Nanobody design against a MerR-type helix-turn-helix protein

The target is an HTH MerR-type domain-containing protein from Actinomycetes. Its site is mostly helical, with an adjoining loop, and mixes charged and nonpolar side chains.

Target sequence: MTGESPVDPERGVYGISVAADLVGMGIQNLRLYEARGLLDPDRTEGGTRRYSANDLDRLRRIGTLLDAGLNLAGIAMVLQLEGRIVELEANR

Starting nanobody: QVQLQESGGGLVQAGGSLRLSCTTSGFTVSEKTMSWFRQAPGEEREFVGAINVLGGSTDYADSVKGRFTISRDNAKNTFYLQMNSLKTEDTAVYYCAKMKSVLDMYRPSGARYWGQGTQVTVSS

Modelled complex:
């Protein structure tokens, strides 16, 4: 038990198989969302994907929008608008 | 390994133009969400503009809208910021970044990887 670093919700700790299982998605879908630019997980020096706790939340949001019937283009539009709203509110 | 390198900064008179380049390696720029940020001395990094995966859709901070244009050259794996009608308040270090997600493309905390930055100085 090292405890050398505080828990960082952006630190990549989950491999793709664990991340997929935790969010209830197929591994190939996680790769697709990355390829389409919706999400960019961290990688080890060897190139292995490492998902953070915040990445899981991002994937869950994608899943919610998929369940609402949006295709990936629509999801990208919604996520961009949501991000813009957050940024504008932070600047008030 | 992912690398980003900005270039094209320098000293320019107000009203002038510069084009910044962000040369990337370790990923394909055509399918990724990329943002430009800038930081003036004593200030926090602020959003300048971004391009997302959705067909090259762009968005800009209000302070630069109409003057700055983002583009990319997929064959060169390069992300650009064309800056026209420069003002002294545009003086800053400019950074390109690969973003963690489309949701996070407006915030510095949303960057996965940063470039080293390039200085832009606009004299009156």
């Amino acid at each position: 038990m090292t405890g050398e670093s505080p828990v960082d919700p952006e630190r990549g700790v989950y491999g793709i198989s664990v991340a997929a299982d935790l969010v209830g998605m197929g591994i190939q879908n996680l790769r697709l969302y990355e390829a389409r630019g919706l999400l960019d997980p961290d990688r080890t020096e060897g190139g292995t994907r490492r998902y953070s706790a915040n990445d899981l939340d991002r994937l869950r949001r994608i899943g919610t929008l998929l369940d609402a019937g949006l295709n990936l283009a629509g999801i990208a539009m919604v996520l961009q608008l949501e991000g813009r709203i957050v940024e504008l509110e932070a600047n008030r | 390994q992912v690398q980003l390198q900005e270039s094209g900064g320098g000293l320019v008179q107000a009203g002038g133009s510069l084009r910044l380049s962000c040369t990337t390696s370790g990923f394909t720029v055509s399918e990724k969400t990329m943002s430009w940020f800038r930081q003036a001395p004593g200030e926090e990094r602020e959003f300048v503009g971004a391009i997302n995966v959705l067909g090259g859709s762009t968005d800009y901070a209000d302070s630069v809208k109409g003057r700055f244009t983002i583009s990319r050259d997929n064959a060169k794996n390069t992300f650009y910021l064309q800056m026209n009608s420069l003002k002294t308040e545009d003086t800053a270090v400019y950074y390109c970044a690969k973003m963690k997600s489309v949701l996070d493309m407006y915030r510095p905390s949303g960057a996965r990887y940063w470039g080293q930055g390039t200085q832009v100085t606009v004299s009156s």

All structures and all gains or losses in binding are computed predictions, with no measurement to confirm them. Numbering is sequential along each chain, and residues belong to the nanobody unless assigned to the target. Each round changes the parent sequence, meaning the best design so far, and only improvements carry forward.

Round 1. Problem: Does serine in place of Asn52 improve predicted binding? Solution: No, it makes it worse. This CDR2 asparagine hydrogen-bonds to target Gln80, which the shorter serine hardly reaches. Backbone hydrogen bonds to target Gly37 and Leu38 also disappear.

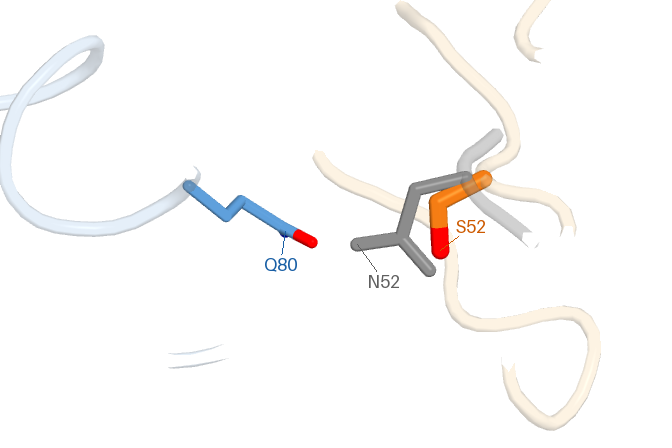
Serine in place of Asn52 beside target Gln80, with the old side chain gray, the new one orange and target residues blue. Each close-up shows one of several predicted models, with close polar atoms joined by dashes; the description keeps to bonds found in a majority of the models.

Round 2. Problem: Where does a variant with tyrosines in place of Glu31, Lys100 and Leu103 land relative to the parent sequence? Solution: Above it in the prediction, so all three carry forward. In CDR3, Tyr103 extends leucine's contact with target Glu82 to Leu79, Gly83 and Val86 of the same helix. That coverage may outweigh losing Lys100's salt bridge to target Glu10 and Glu31's backbone bond to target Gly37.

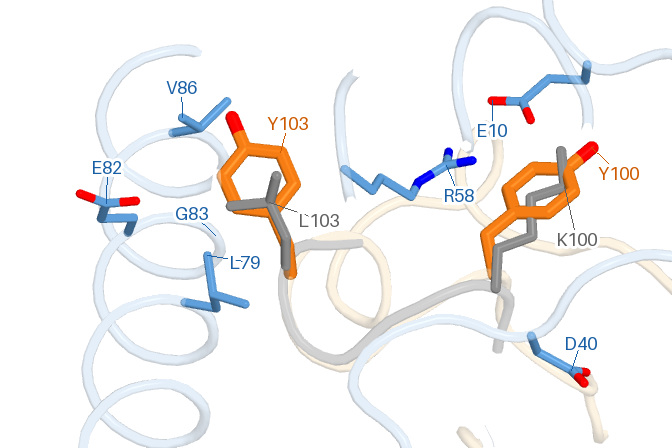
Tyrosines in place of Lys100 and Leu103, with target Glu10, Leu79, Glu82 and Val86.

Round 3. Problem: I need a binder at least as good as the parent sequence. Do tyrosine in place of Lys32, lysine in place of Ser101 and alanine in place of Tyr113 clear that bar? Solution: No, the variant is predicted to fall far short. No reliable binding arrangement emerges. Removing Lys32's salt bridges to target Glu34 and Asp40, and Tyr113's hydrogen bond to target Asp42, may contribute.

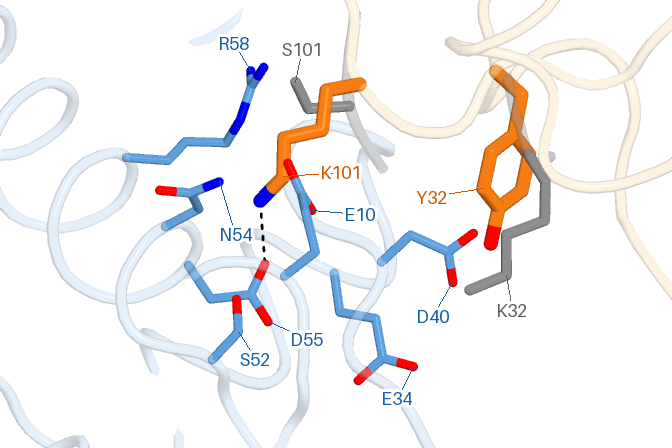
Lysine in place of Ser101 and tyrosine in place of Lys32, with target Glu34, Asp40 and Arg58.

Round 4. Problem: Do serine in place of Tyr100, threonine in place of Tyr106 and asparagine in place of Tyr113 improve predicted binding? Solution: No, they make it far worse. The nanobody cannot be placed with confidence, perhaps because smaller side chains cannot replace these CDR3 rings, including Tyr106 along target Gln80, Gly83, Arg84 and Glu87.

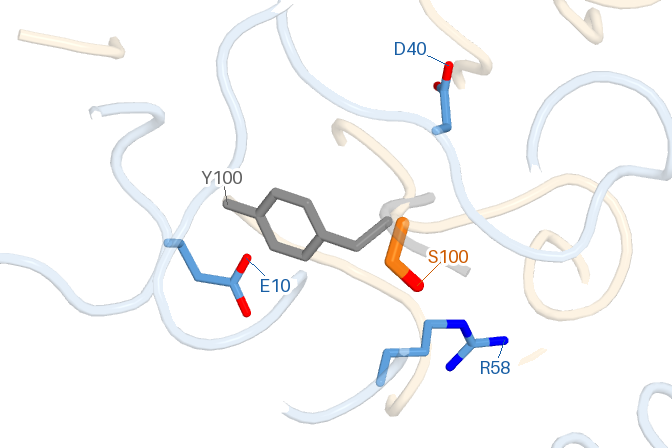
Serine in place of Tyr100, with target Glu10, Asp40 and Arg58.

Round 5. Problem: Where do glutamate in place of Tyr31, serine in place of Asn52 and lysine in place of Tyr100 leave the design? Solution: Predicted above the parent sequence, which it replaces. The new residues make little contact and do not explain the gain, though Arg112 acquires a salt bridge to target Asp40. With two changes reversed, this design differs from the losing round 1 variant only by Tyr103, which supports that ring's value.

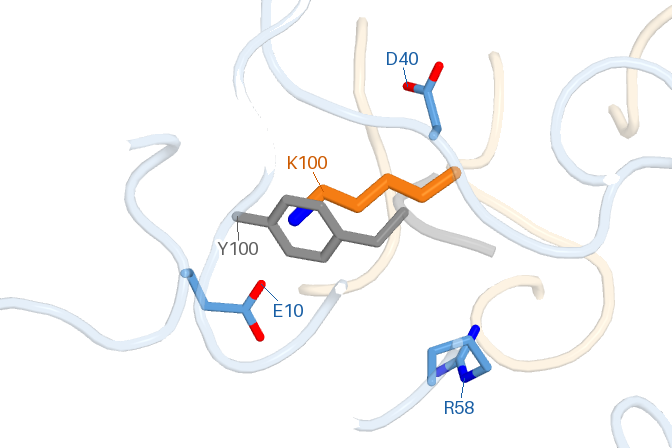
Lysine in place of Tyr100, with target Glu10, Asp40 and Arg58.

Round 6. Problem: I need to at least match the parent sequence. Does proline in place of Thr33 manage that? Solution: Yes, it is predicted to surpass it and is kept. Threonine has no steady contact, and proline only brushes target Gly37. Proline may stiffen CDR1 and position its neighbors: Lys32 gains a hydrogen bond to target Glu34's backbone, Ser52 gains one to target Gln80, and Leu54 reaches target Leu72.

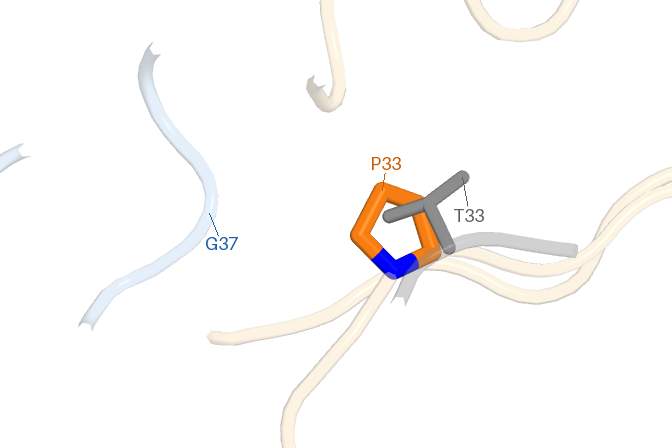
Proline in place of Thr33, with target Gly37.

Round 7. Problem: Do methionine in place of Ser57, valine in place of Tyr103 and leucine in place of Tyr106 improve predicted binding? Solution: No, they make it much worse. Methionine adds packing, but positions 57 and 106 lose their hydrogen bonds to target Gln80. Valine also misses target Glu82 and Gly83, which the larger ring covers.

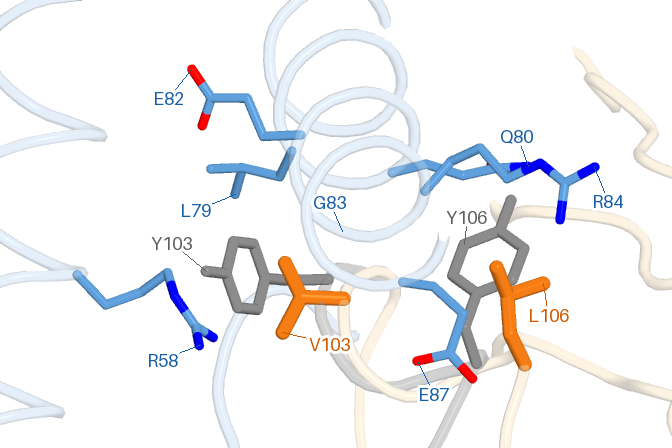
Valine in place of Tyr103 and leucine in place of Tyr106, with target Gln80, Glu82, Gly83 and Arg84.

Round 8. Problem: Where do aspartate in place of Gly55, threonine in place of Ser57 and isoleucine in place of Val102 leave the design? Solution: Below the parent sequence, by prediction. Isoleucine preserves the backbone bond to target Gly37, while aspartate finds no lasting partner. Positions 52 and 57 lose their hydrogen bonds to target Gln80, a plausible cost.

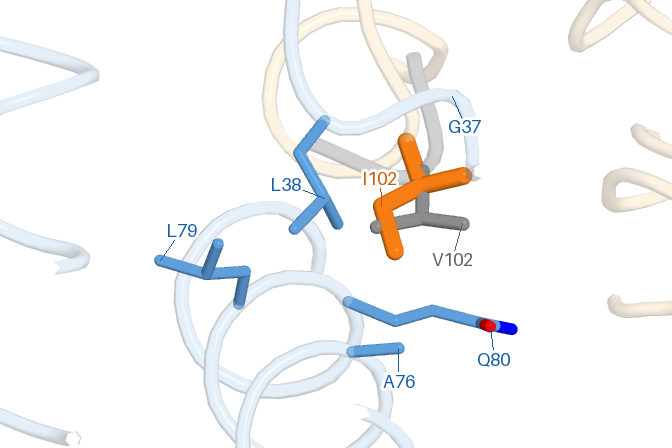
Isoleucine in place of Val102, with target Gly37, Leu38, Ala76 and Gln80.

Round 9. Problem: I need to at least equal the parent sequence. Do asparagine in place of Ser52, leucine in place of Gly56 and aspartate in place of Tyr106 suffice? Solution: No, predicted binding falls far short. Asparagine keeps the bond to target Gln80, and leucine makes no stable contact. Aspartate pairs with target Arg84, but that apparently cannot offset the losses, including tyrosine's hold on target Gln80 and much of Leu54's packing.

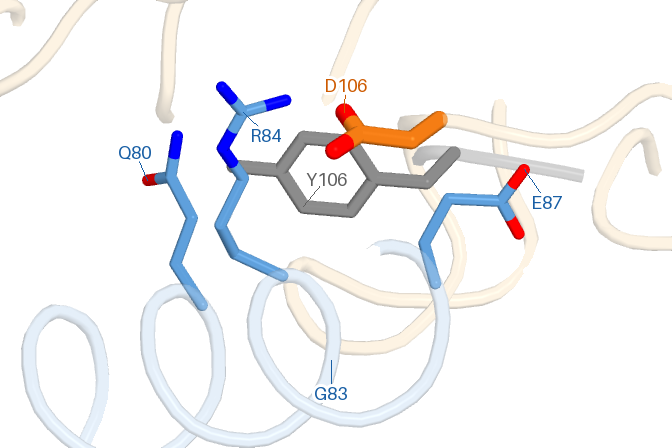
Aspartate in place of Tyr106, with target Gln80, Arg84 and Glu87.

Round 10. Problem: Do methionines in place of Leu54 and Ser101, with leucine in place of Arg107, improve predicted binding? Solution: No, it becomes far worse. All three still rest against the target, but Ser101's hydrogen bond to target Arg58 and Val102's backbone bond to target Gly37 vanish. Extra bulk may displace CDR3.

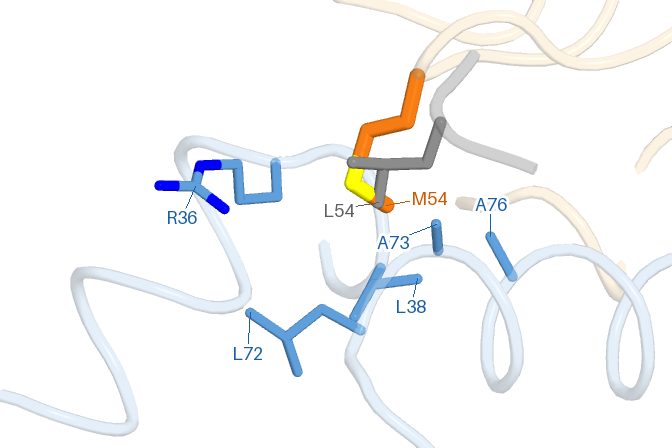
Methionine in place of Leu54, with target Arg36, Leu38 and Leu72.

Round 11. Problem: Where do aspartate in place of Ser52, phenylalanine in place of Tyr106 and asparagine in place of Arg112 leave the design? Solution: Far below the parent sequence in predicted binding. Phenylalanine preserves the ring contacts but lacks the hydroxyl for bonding to target Gln80, and position 52 loses its bond there too. Neutral asparagine gives up salt bridges to target Asp40 and Asp42. Any of these losses could matter.

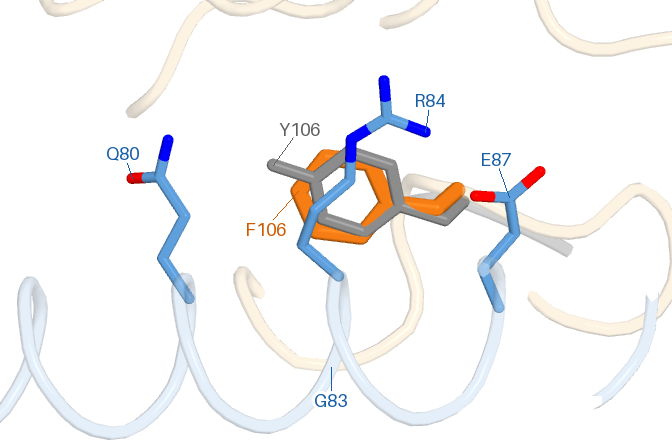
Phenylalanine in place of Tyr106, with target Gln80, Gly83, Arg84 and Glu87.

Round 12. Problem: I need a binder no weaker than the parent sequence. Do isoleucine in place of Ser52, serine in place of Leu54 and threonine in place of Tyr103 deliver one? Solution: No, the prediction falls far short. Isoleucine's side chain cannot hydrogen-bond to target Gln80, and serine abandons leucine's largely nonpolar patch. Threonine bonds to target Leu79's backbone but loses the ring's broad contact.

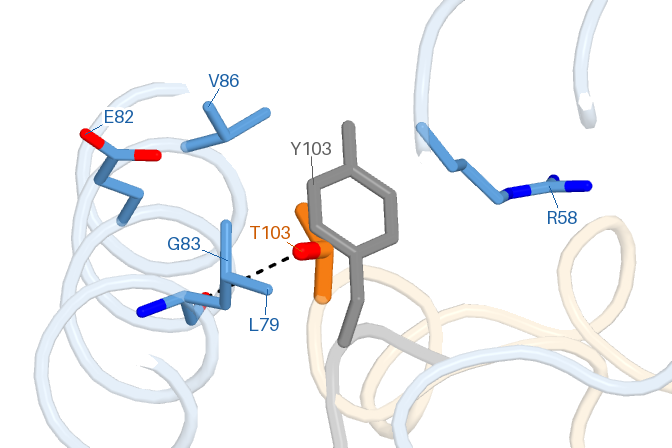
Threonine in place of Tyr103, with target Arg58, Leu79 and Glu82.

Round 13. Problem: Do lysine in place of Gly55, tyrosine in place of Gly56 and aspartate in place of Lys100 improve predicted binding? Solution: No, they worsen it. The glycines graze the target, whereas their replacements find no steady contact. Aspartate gains a backbone bond to target Asp40 but brings like charges together, which probably repel.

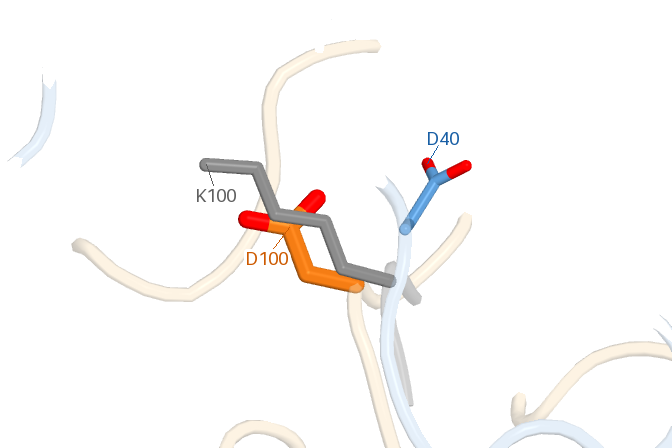
Aspartate in place of Lys100, with target Asp40.

Round 14. Problem: Where does a variant with glycines in place of Leu54, Tyr106 and Arg107 land? Solution: Far below the parent sequence, as computed. Packing largely disappears at all three positions, and Asp104 loses its salt bridge to target Arg58. Glycine may also loosen the loops.

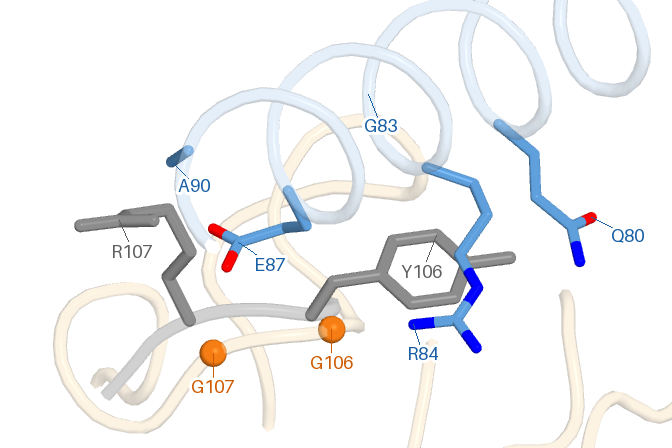
Glycines in place of Tyr106 and Arg107, with target Gln80, Arg84 and Glu87.

Round 15. Problem: I need to do at least as well as the parent sequence. Does tyrosine in place of Asp59 clear that bar? Solution: No, it is predicted to fall short. The salt bridge to target Arg84 disappears and the ring finds no lasting partner, suggesting that this CDR2 position benefits from negative charge.

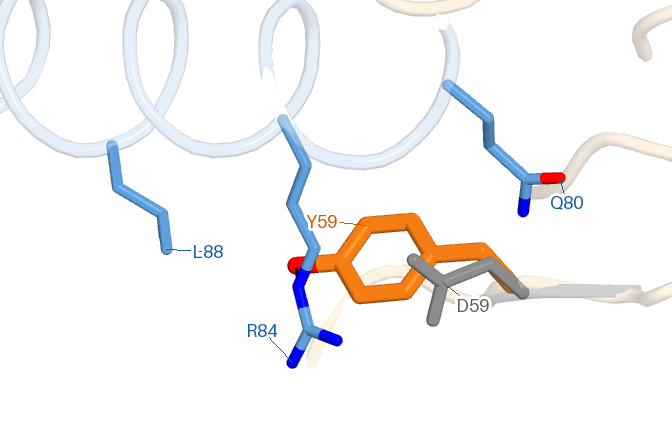
Tyrosine in place of Asp59, with target Gln80, Arg84 and Leu88.

Round 16. Problem: Do serine in place of Met105, leucine in place of Tyr106 and lysine in place of Arg112 improve predicted binding? Solution: No, they make it far worse. Lysine keeps the salt bridges to target Asp40 and Asp42, so the likelier cause lies at positions 105 and 106, which both lose contact with target Gln80.

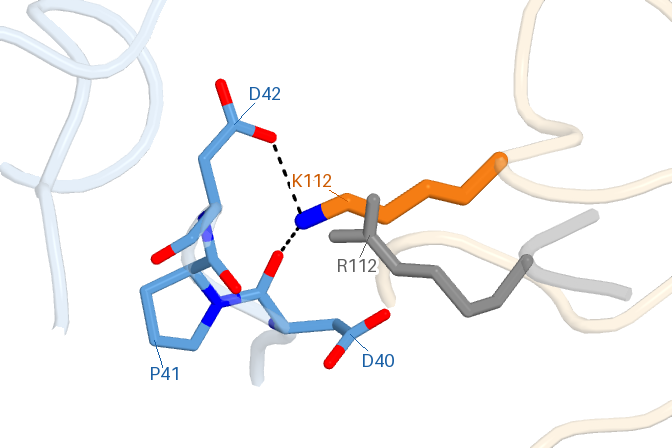
Lysine in place of Arg112, with target Asp40, Pro41 and Asp42.

Round 17. Problem: Where does tyrosine in place of Ser57 land relative to the parent sequence? Solution: Below it in the prediction. Packing replaces the hydrogen bond from this residue's backbone to target Gln80, and Leu54 loses contact with target Arg36 and Leu72. The large ring may shift CDR2.

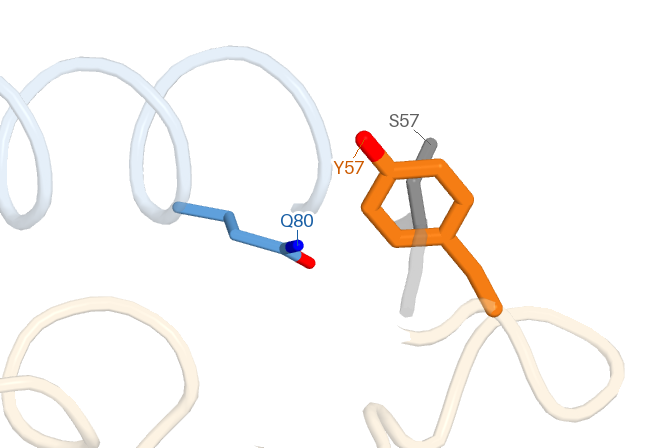
Tyrosine in place of Ser57, with target Gln80.

The best design comes from round 6, with proline in place of Thr33, serine in place of Asn52 and tyrosine in place of Leu103. It is predicted to bind far better than the start, with a confidently modelled interface.

Final sequence: QVQLQESGGGLVQAGGSLRLSCTTSGFTVSEKPMSWFRQAPGEEREFVGAISVLGGSTDYADSVKGRFTISRDNAKNTFYLQMNSLKTEDTAVYYCAKMKSVYDMYRPSGARYWGQGTQVTVSS

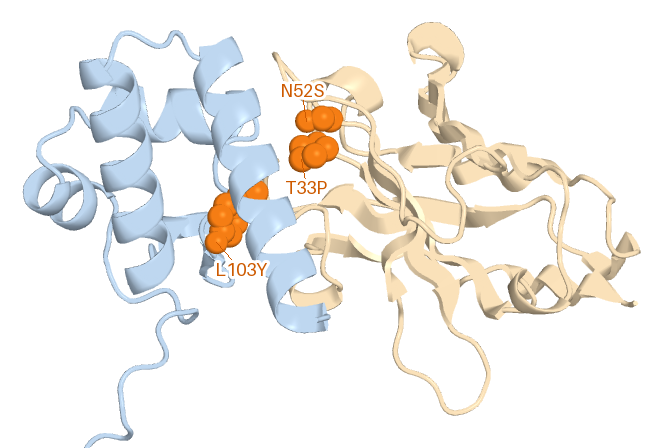
The final complex, with the target pale blue, the nanobody pale orange and side chains that differ from the start as orange spheres.

The predictions favor tyrosines at 103 and 106 along the target helix from Leu79 to Glu87, and leucine at 54 against target Arg36, Leu38, Leu72 and Ala76. They favor proline at 33 and small residues at 52 and 57 that hydrogen-bond to target Gln80, although serine's value at 52 appears to depend on context. Complementary charges complete the interface: Asp59 with target Arg84, Asp104 with target Arg58, and Arg112 with target Asp40 and Asp42.

The predictions disfavor replacing those tyrosines or Leu54, adding bulk at 55 to 57 or 101, removing the charge at 59, and placing an acid at 100. Much of this evidence comes from combined changes, so individual contributions remain inferences.